# Side-chain swaps in a nanobody against an MmcQ/YjbR family protein

The starting design is a 113-residue nanobody that sits against loops and strands of its target, an MmcQ/YjbR family DNA-binding protein from Bacteroidales. Every structure and binding effect described here is computed, not measured.

Target sequence: MVIFTESLNIEEVRDYCLAKPFVTEDMPFGDGYVTFRIAGKIFCCLPLARGRIVQLKWNPDEFDDVVETYSYVCQAWHWHKRHMIQFDFDESPIPDSVVQMLIDRSYQYVKGRLTKRQKAELGL

Starting design: QVQLQESGGGLVQAGGSLRLSCAASGNTVSDYSNGWYRQAPGKEREFVAAIVIDGITNYADSVKGRFTISRDNAKNTVYLQMNSLKPEDTAVYYCASDMGEYWGQGTQVTVSS

Numbering is sequential along each chain, and residues belong to the binder unless marked as the target's. Ser33, Phe47, Ala50, Val52 and Met99 gather around target Phe29. CDR1 and CDR2 meet the target loop carrying His78, Trp79 and His80, while CDR3 reaches target strand residues Arg37, Lys41, Ile42 and Lys57. This design is the first running best.

## Candidate 1: Y32W/S33F/I53Y

In CDR1, Tyr32 rests on target His80 and Ser33 on target Phe29; in CDR2, Ile53 lies against target His78 and Trp79. All told, the variant is predicted to bind about the same, and it is dropped.

Phe33 adds target Trp79 and Tyr53 reaches a new patch, but Trp32 makes little contact and Asp98 loses its salt bridge to target Lys57. Gains and losses may cancel.

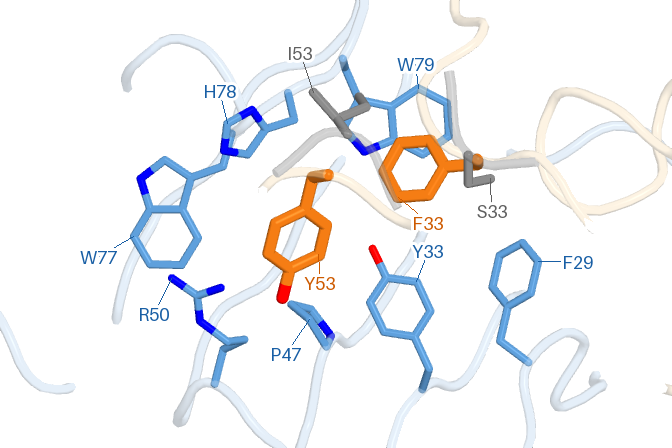
I53Y and S33F near target Phe29, Tyr33, His78 and Trp79, with the old binder laid onto the new pose (old side chains gray, new orange, target blue). Only one of the repeated predictions is pictured each time, with dashes for its possible hydrogen bonds; only those that persist from model to model count as bonds in the text.

## Candidate 2: D54M/I56V

In CDR2, Asp54 hydrogen-bonds to target His78, and Ile56 grazes target Arg50 and His78. In silico, D54M/I56V should lower affinity, so it is set aside.

No reliable pose emerges. Losing the aspartate's hydrogen bond is a plausible cause, though neither swap is tested alone.

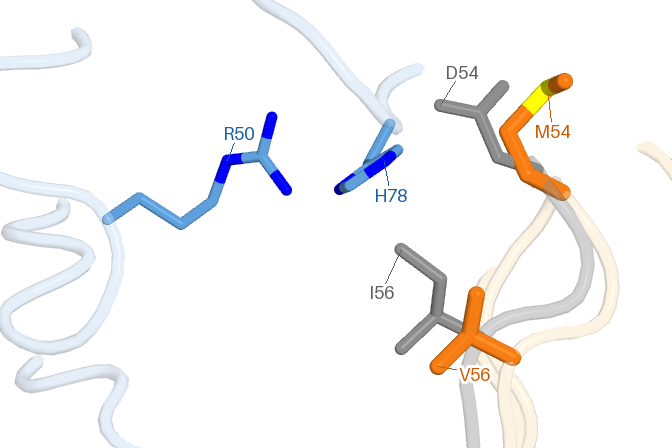
D54M and I56V beside target Arg50 and His78.

## Candidate 3: E101N

Glu101 in CDR3 lies along target Lys41 and hydrogen-bonds to the backbone of target Ile42. In the E101N variant, predicted recognition of the target is poorer, and Glu101 stays.

The binder's placement becomes uncertain. Asparagine is shorter and neutral, so it probably lacks the reach or charge that suits this basic patch.

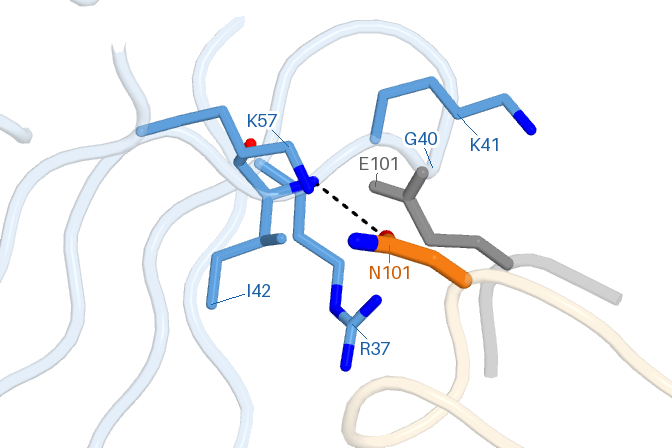
E101N among target Arg37, Lys41, Ile42 and Lys57.

## Candidate 4: D31T/G100D/E101L

Asp31 in CDR1 touches target His80, Gly100 in CDR3 brushes target Arg37, and Glu101 meets target Lys41 and Ile42. Predicted affinity is diminished versus the running best, which stands.

There is no dependable structure to inspect. Removing Glu101 could be enough, given candidate 3, but the other swaps may contribute.

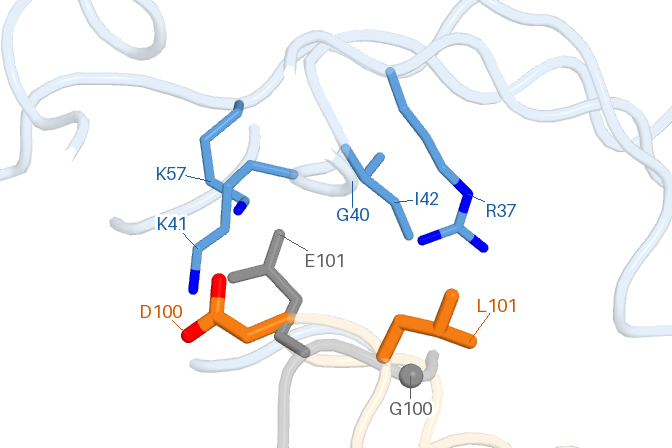
E101L and G100D near target Arg37, Lys41 and Ile42.

## Candidate 5: D31Y

Asp31, against target His80, now changes alone. For the D31Y variant, we'd expect binding on par with the running best's, and the swap is not kept.

Tyrosine touches the same histidine, suggesting that this contact needs no negative charge. The Asp98 salt bridge disappears again, without evident net cost.

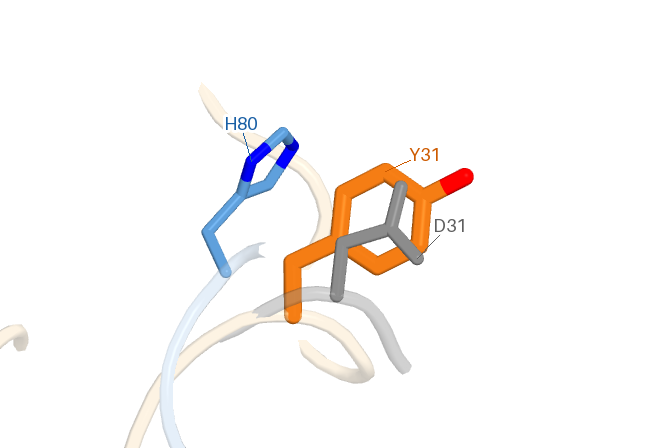
D31Y beside target His80.

## Candidate 6: D31H/Y32L/E101M

Asp31 and Tyr32 both lean on target His80, while Glu101 holds the backbone of target Ile42. The prediction flags this variant as probably looser than the running best, and it is discarded.

The pose is unresolved. Methionine has length but no carboxylate, hinting that reach alone is insufficient at 101, although the CDR1 swaps cloud that reading.

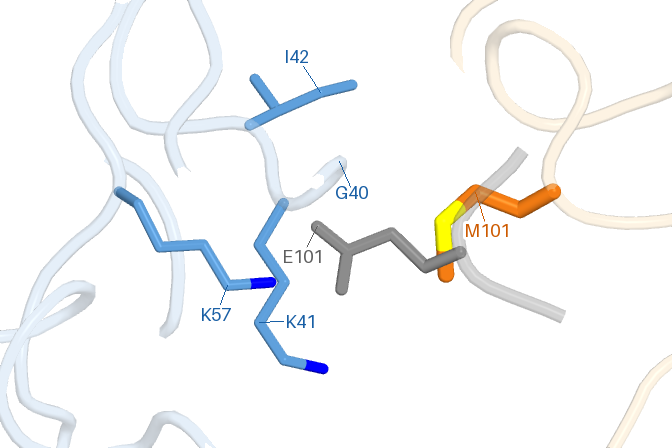
E101M near target Lys41, Ile42 and Lys57.

## Candidate 7: A50I/I53T

In CDR2, Ala50 contacts target Phe29, and Ile53 covers target His78 and Trp79. All told, the A50I/I53T variant is modelled as binding about equally, leaving the running best unchanged.

Ile50 still meets target Phe29, and Thr53 hydrogen-bonds to the target loop's backbone. However, Val52 leaves target Phe29, and Glu101 trades its backbone bond for a salt bridge with target Lys41. The interface seems rearranged more than strengthened.

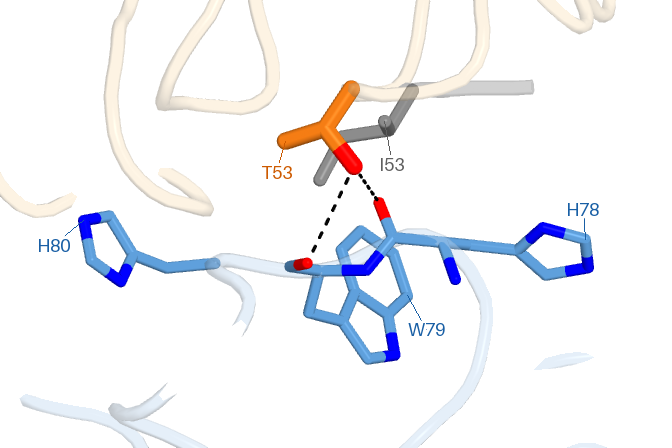
I53T beside target His78, Trp79 and His80.

## Candidate 8: G100E/E101G

These swaps move the glutamate from beside target Lys41 and Ile42 to a position that only skims target Arg37. In silico, G100E/E101G should lower affinity, and it is dropped.

No trustworthy pose results. A neighboring acid apparently cannot stand in for Glu101, though losing glycine's flexibility at 100 could also matter.

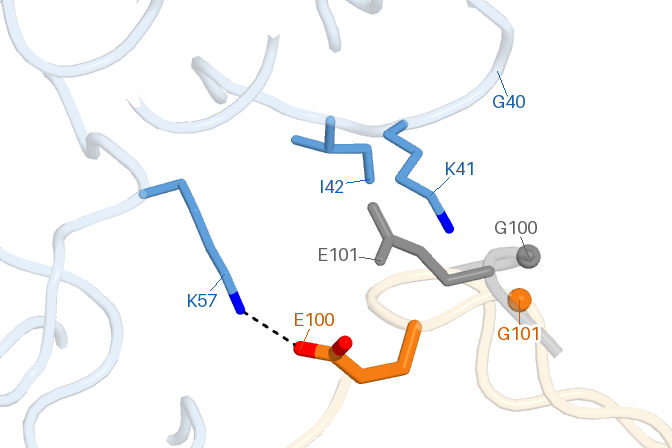
E101G and G100E near target Lys41, Ile42 and Lys57.

## Candidate 9: N58K

Asn58 in CDR2 makes only glancing contact with target Phe29 and target Asp31. In the N58K variant, predicted recognition is better, and it becomes the running best.

Lys58 lies against target Phe29 and forms a salt bridge with target Asp31. Its hydrocarbon stem and charged tip likely suit this pairing of ring and acid, outweighing Phe47's lost contacts with target Pro28 and Gly30.

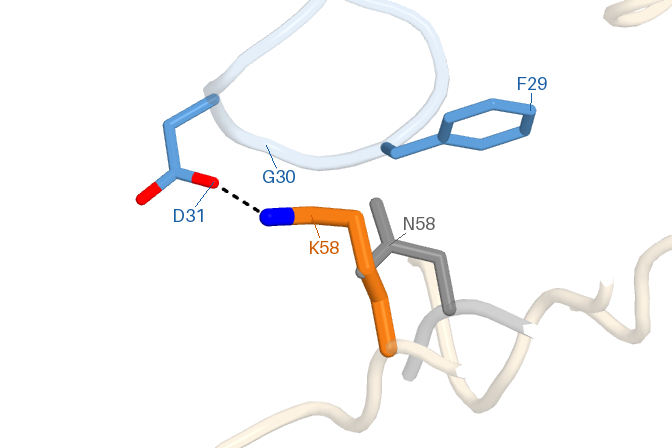
N58K beside target Phe29, Gly30 and Asp31.

## Candidate 10: I53H

Ile53 offers a nonpolar surface to target His78 and Trp79. With I53H, computed affinity is retained from the running best, which stays in place.

His53 hydrogen-bonds to the backbone of both and also reaches target His80, while Met99 loses touch with target Cys45. The new bonds may only repay the cost of shedding water.

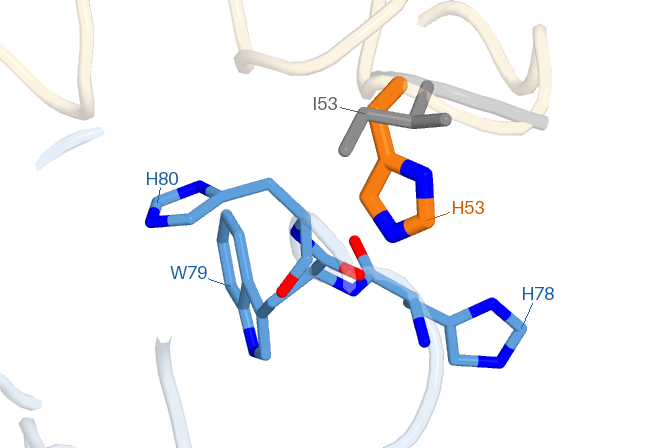
I53H near target His78, Trp79 and His80, with the old binder laid onto the new pose.

## Candidate 11: I53L

Ile53, still on target His78 and Trp79, becomes its isomer. For the I53L variant, we'd expect binding to match the running best's, so isoleucine remains.

Leu53 keeps only target His78, suggesting that this position's contact with target Trp79 contributes little.

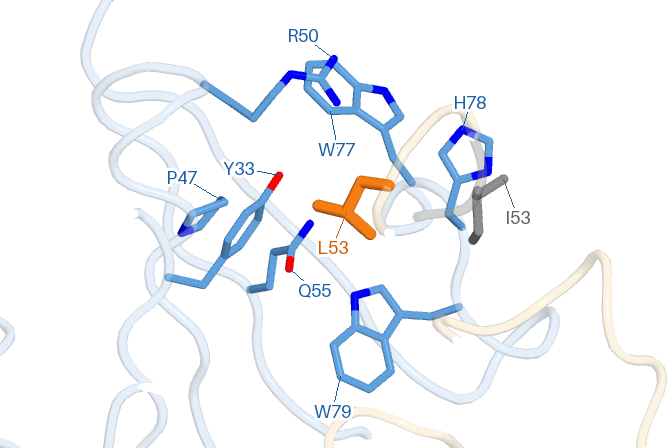
I53L near target Trp77, His78 and Trp79.

## Candidate 12: V52F/M99W

Val52 in CDR2 touches target Phe29 and His78. Met99 in CDR3 nestles among target Pro28, Phe29, Tyr33, Ile42, Cys45 and Trp79. The prediction flags V52F/M99W as probably tighter, and both swaps are carried forward.

Phe52 adds target Tyr33. Trp99 keeps the methionine's partners except target Pro28, along with a backbone hydrogen bond to target Arg37, and Ser33 gains a bond to the backbone of target His78. Larger rings plausibly fill this hydrophobic region better, but the credit cannot be divided.

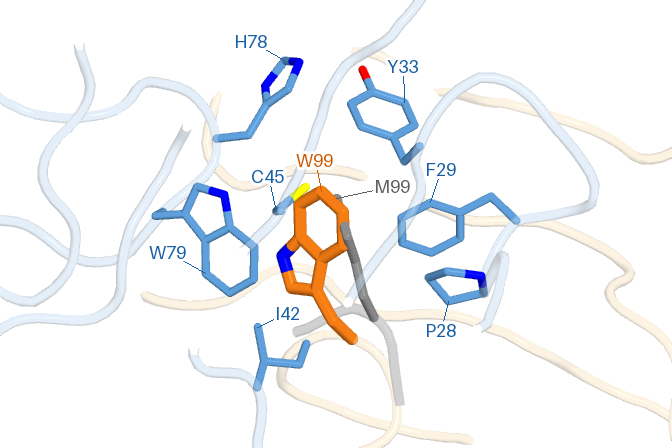
M99W among target Phe29, Tyr33, Ile42, Cys45 and Trp79.

## Candidate 13: S33T

Ser33 now hydrogen-bonds to the backbone of target His78. All told, the S33T variant is predicted to bind more strongly, and it becomes the running best.

Threonine preserves that bond and adds contact with target Phe29, probably through its extra methyl group.

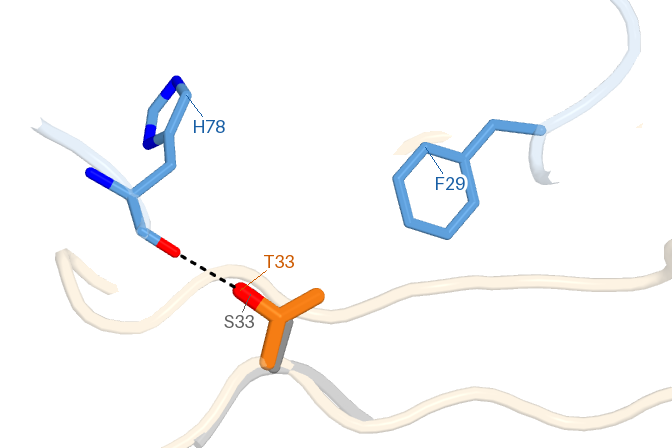
S33T with target Phe29 and His78.

## Candidate 14: F52R

Phe52 sits among target Phe29, Tyr33 and His78. In silico, F52R should lower affinity, so phenylalanine stays.

Arg52 keeps only the histidine and brings positive charge close to target Arg50. Lost aromatic packing and repulsion are both likely costs.

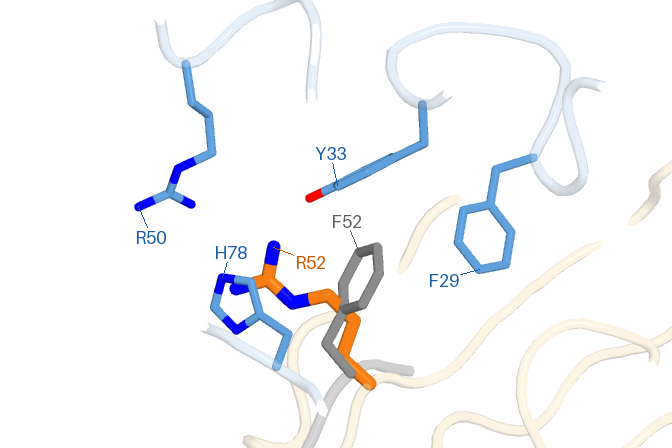
F52R near target Phe29, Tyr33, Arg50 and His78.

## Candidate 15: T28N/I56R/Y102D

Thr28 in CDR1 and Ile56 in CDR2 have no lasting target contact, and Tyr102 in CDR3 just brushes target Lys41. In this variant, predicted recognition is better, and all three swaps are kept.

Arg56 hydrogen-bonds to target His78, despite lying near the like charge of target Arg50. Asn28 stays off the interface, and Asp102 remains marginal, though its charge may complement target Lys41. Trp99 gains a bond to the backbone of target His78, and Glu101 settles against target Ile42. No single swap can be credited.

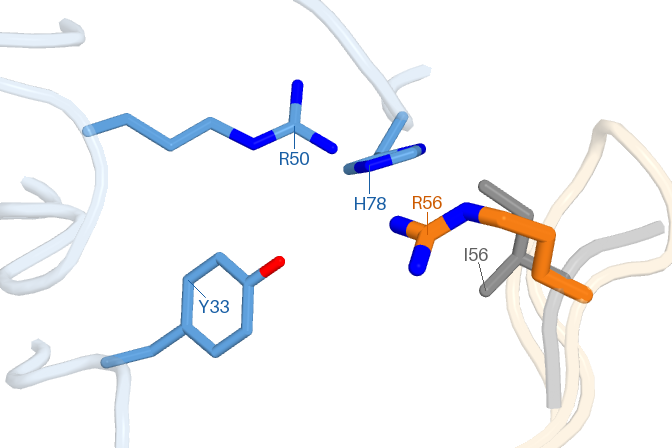
I56R near target Tyr33, Arg50 and His78.

## Candidate 16: K58Y

Lys58 rests on target Phe29 and pairs with target Asp31. With K58Y, predicted affinity is retained from the running best, which keeps its lysine.

Tyr58 covers the same ring and hydrogen-bonds to the same acid, while Thr33 slips off target Phe29. A nonpolar body with a polar tip may matter more here than charge.

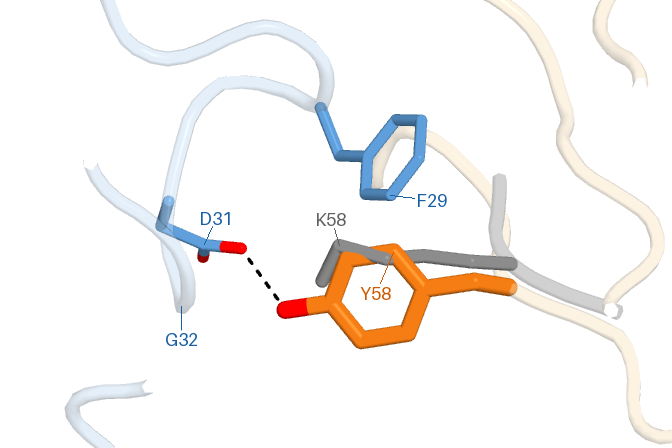
K58Y beside target Phe29 and Asp31.

## Candidate 17: W99G

Trp99 contacts target Phe29, Tyr33, Ile42, Cys45 and Trp79. For the W99G variant, we'd expect weaker binding than the running best's, and tryptophan stays.

Gly99 retains only its backbone bond to target Arg37, and contacts shift around target His78 and His80. Emptying the hydrophobic pocket is the likely cause.

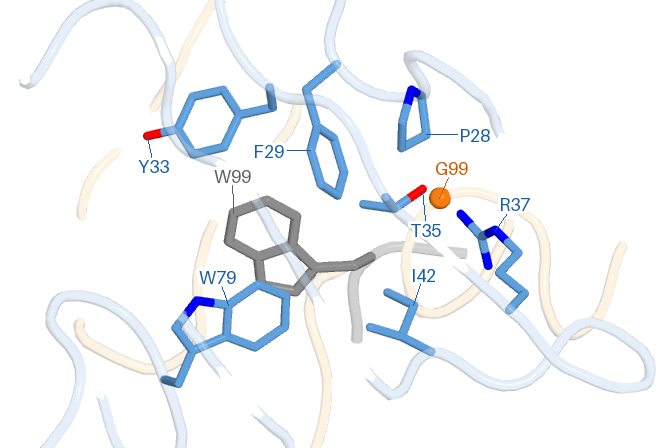
W99G among target Phe29, Tyr33, Arg37, Ile42 and Trp79.

## The final design

The overall best is candidate 15, which carries T28N/S33T/V52F/I56R/N58K/M99W/Y102D. It is predicted to bind far better than the start, with a confidently modelled interface.

Final sequence: QVQLQESGGGLVQAGGSLRLSCAASGNNVSDYTNGWYRQAPGKEREFVAAIFIDGRTKYADSVKGRFTISRDNAKNTVYLQMNSLKPEDTAVYYCASDWGEDWGQGTQVTVSS

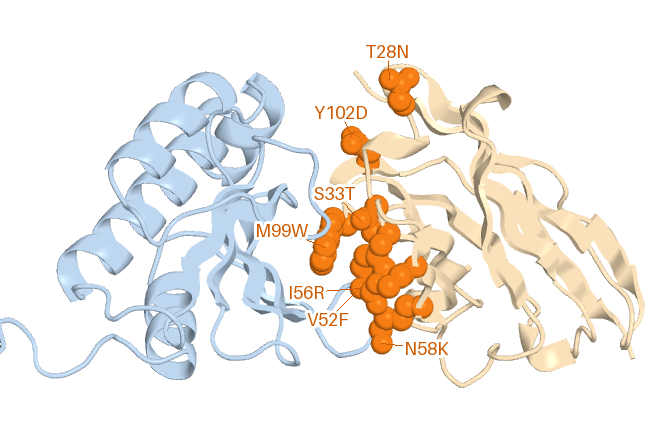
The final complex, with the target pale blue, the binder pale orange and side chains that differ from the start as orange spheres.

## What this target wants

The predictions favor enclosing target Phe29 and its hydrophobic neighbors, with aromatic side chains at 52 and 99 supported by Phe47 and Ala50. They also favor residues that combine packing with a polar bond: threonine at 33 toward the backbone of target His78, and lysine or tyrosine at 58 toward target Asp31. Glutamate is preferred at 101, where it finally bonds to the backbone of target Ile42 and forms a salt bridge with target Lys57.

They disfavor replacing Glu101, stripping the side chain from 99, putting arginine at 52 and, in the starting design, D54M/I56V. Position 31 accepts tyrosine and position 53 accepts varied side chains, but extra contacts at 53 bring no predicted gain.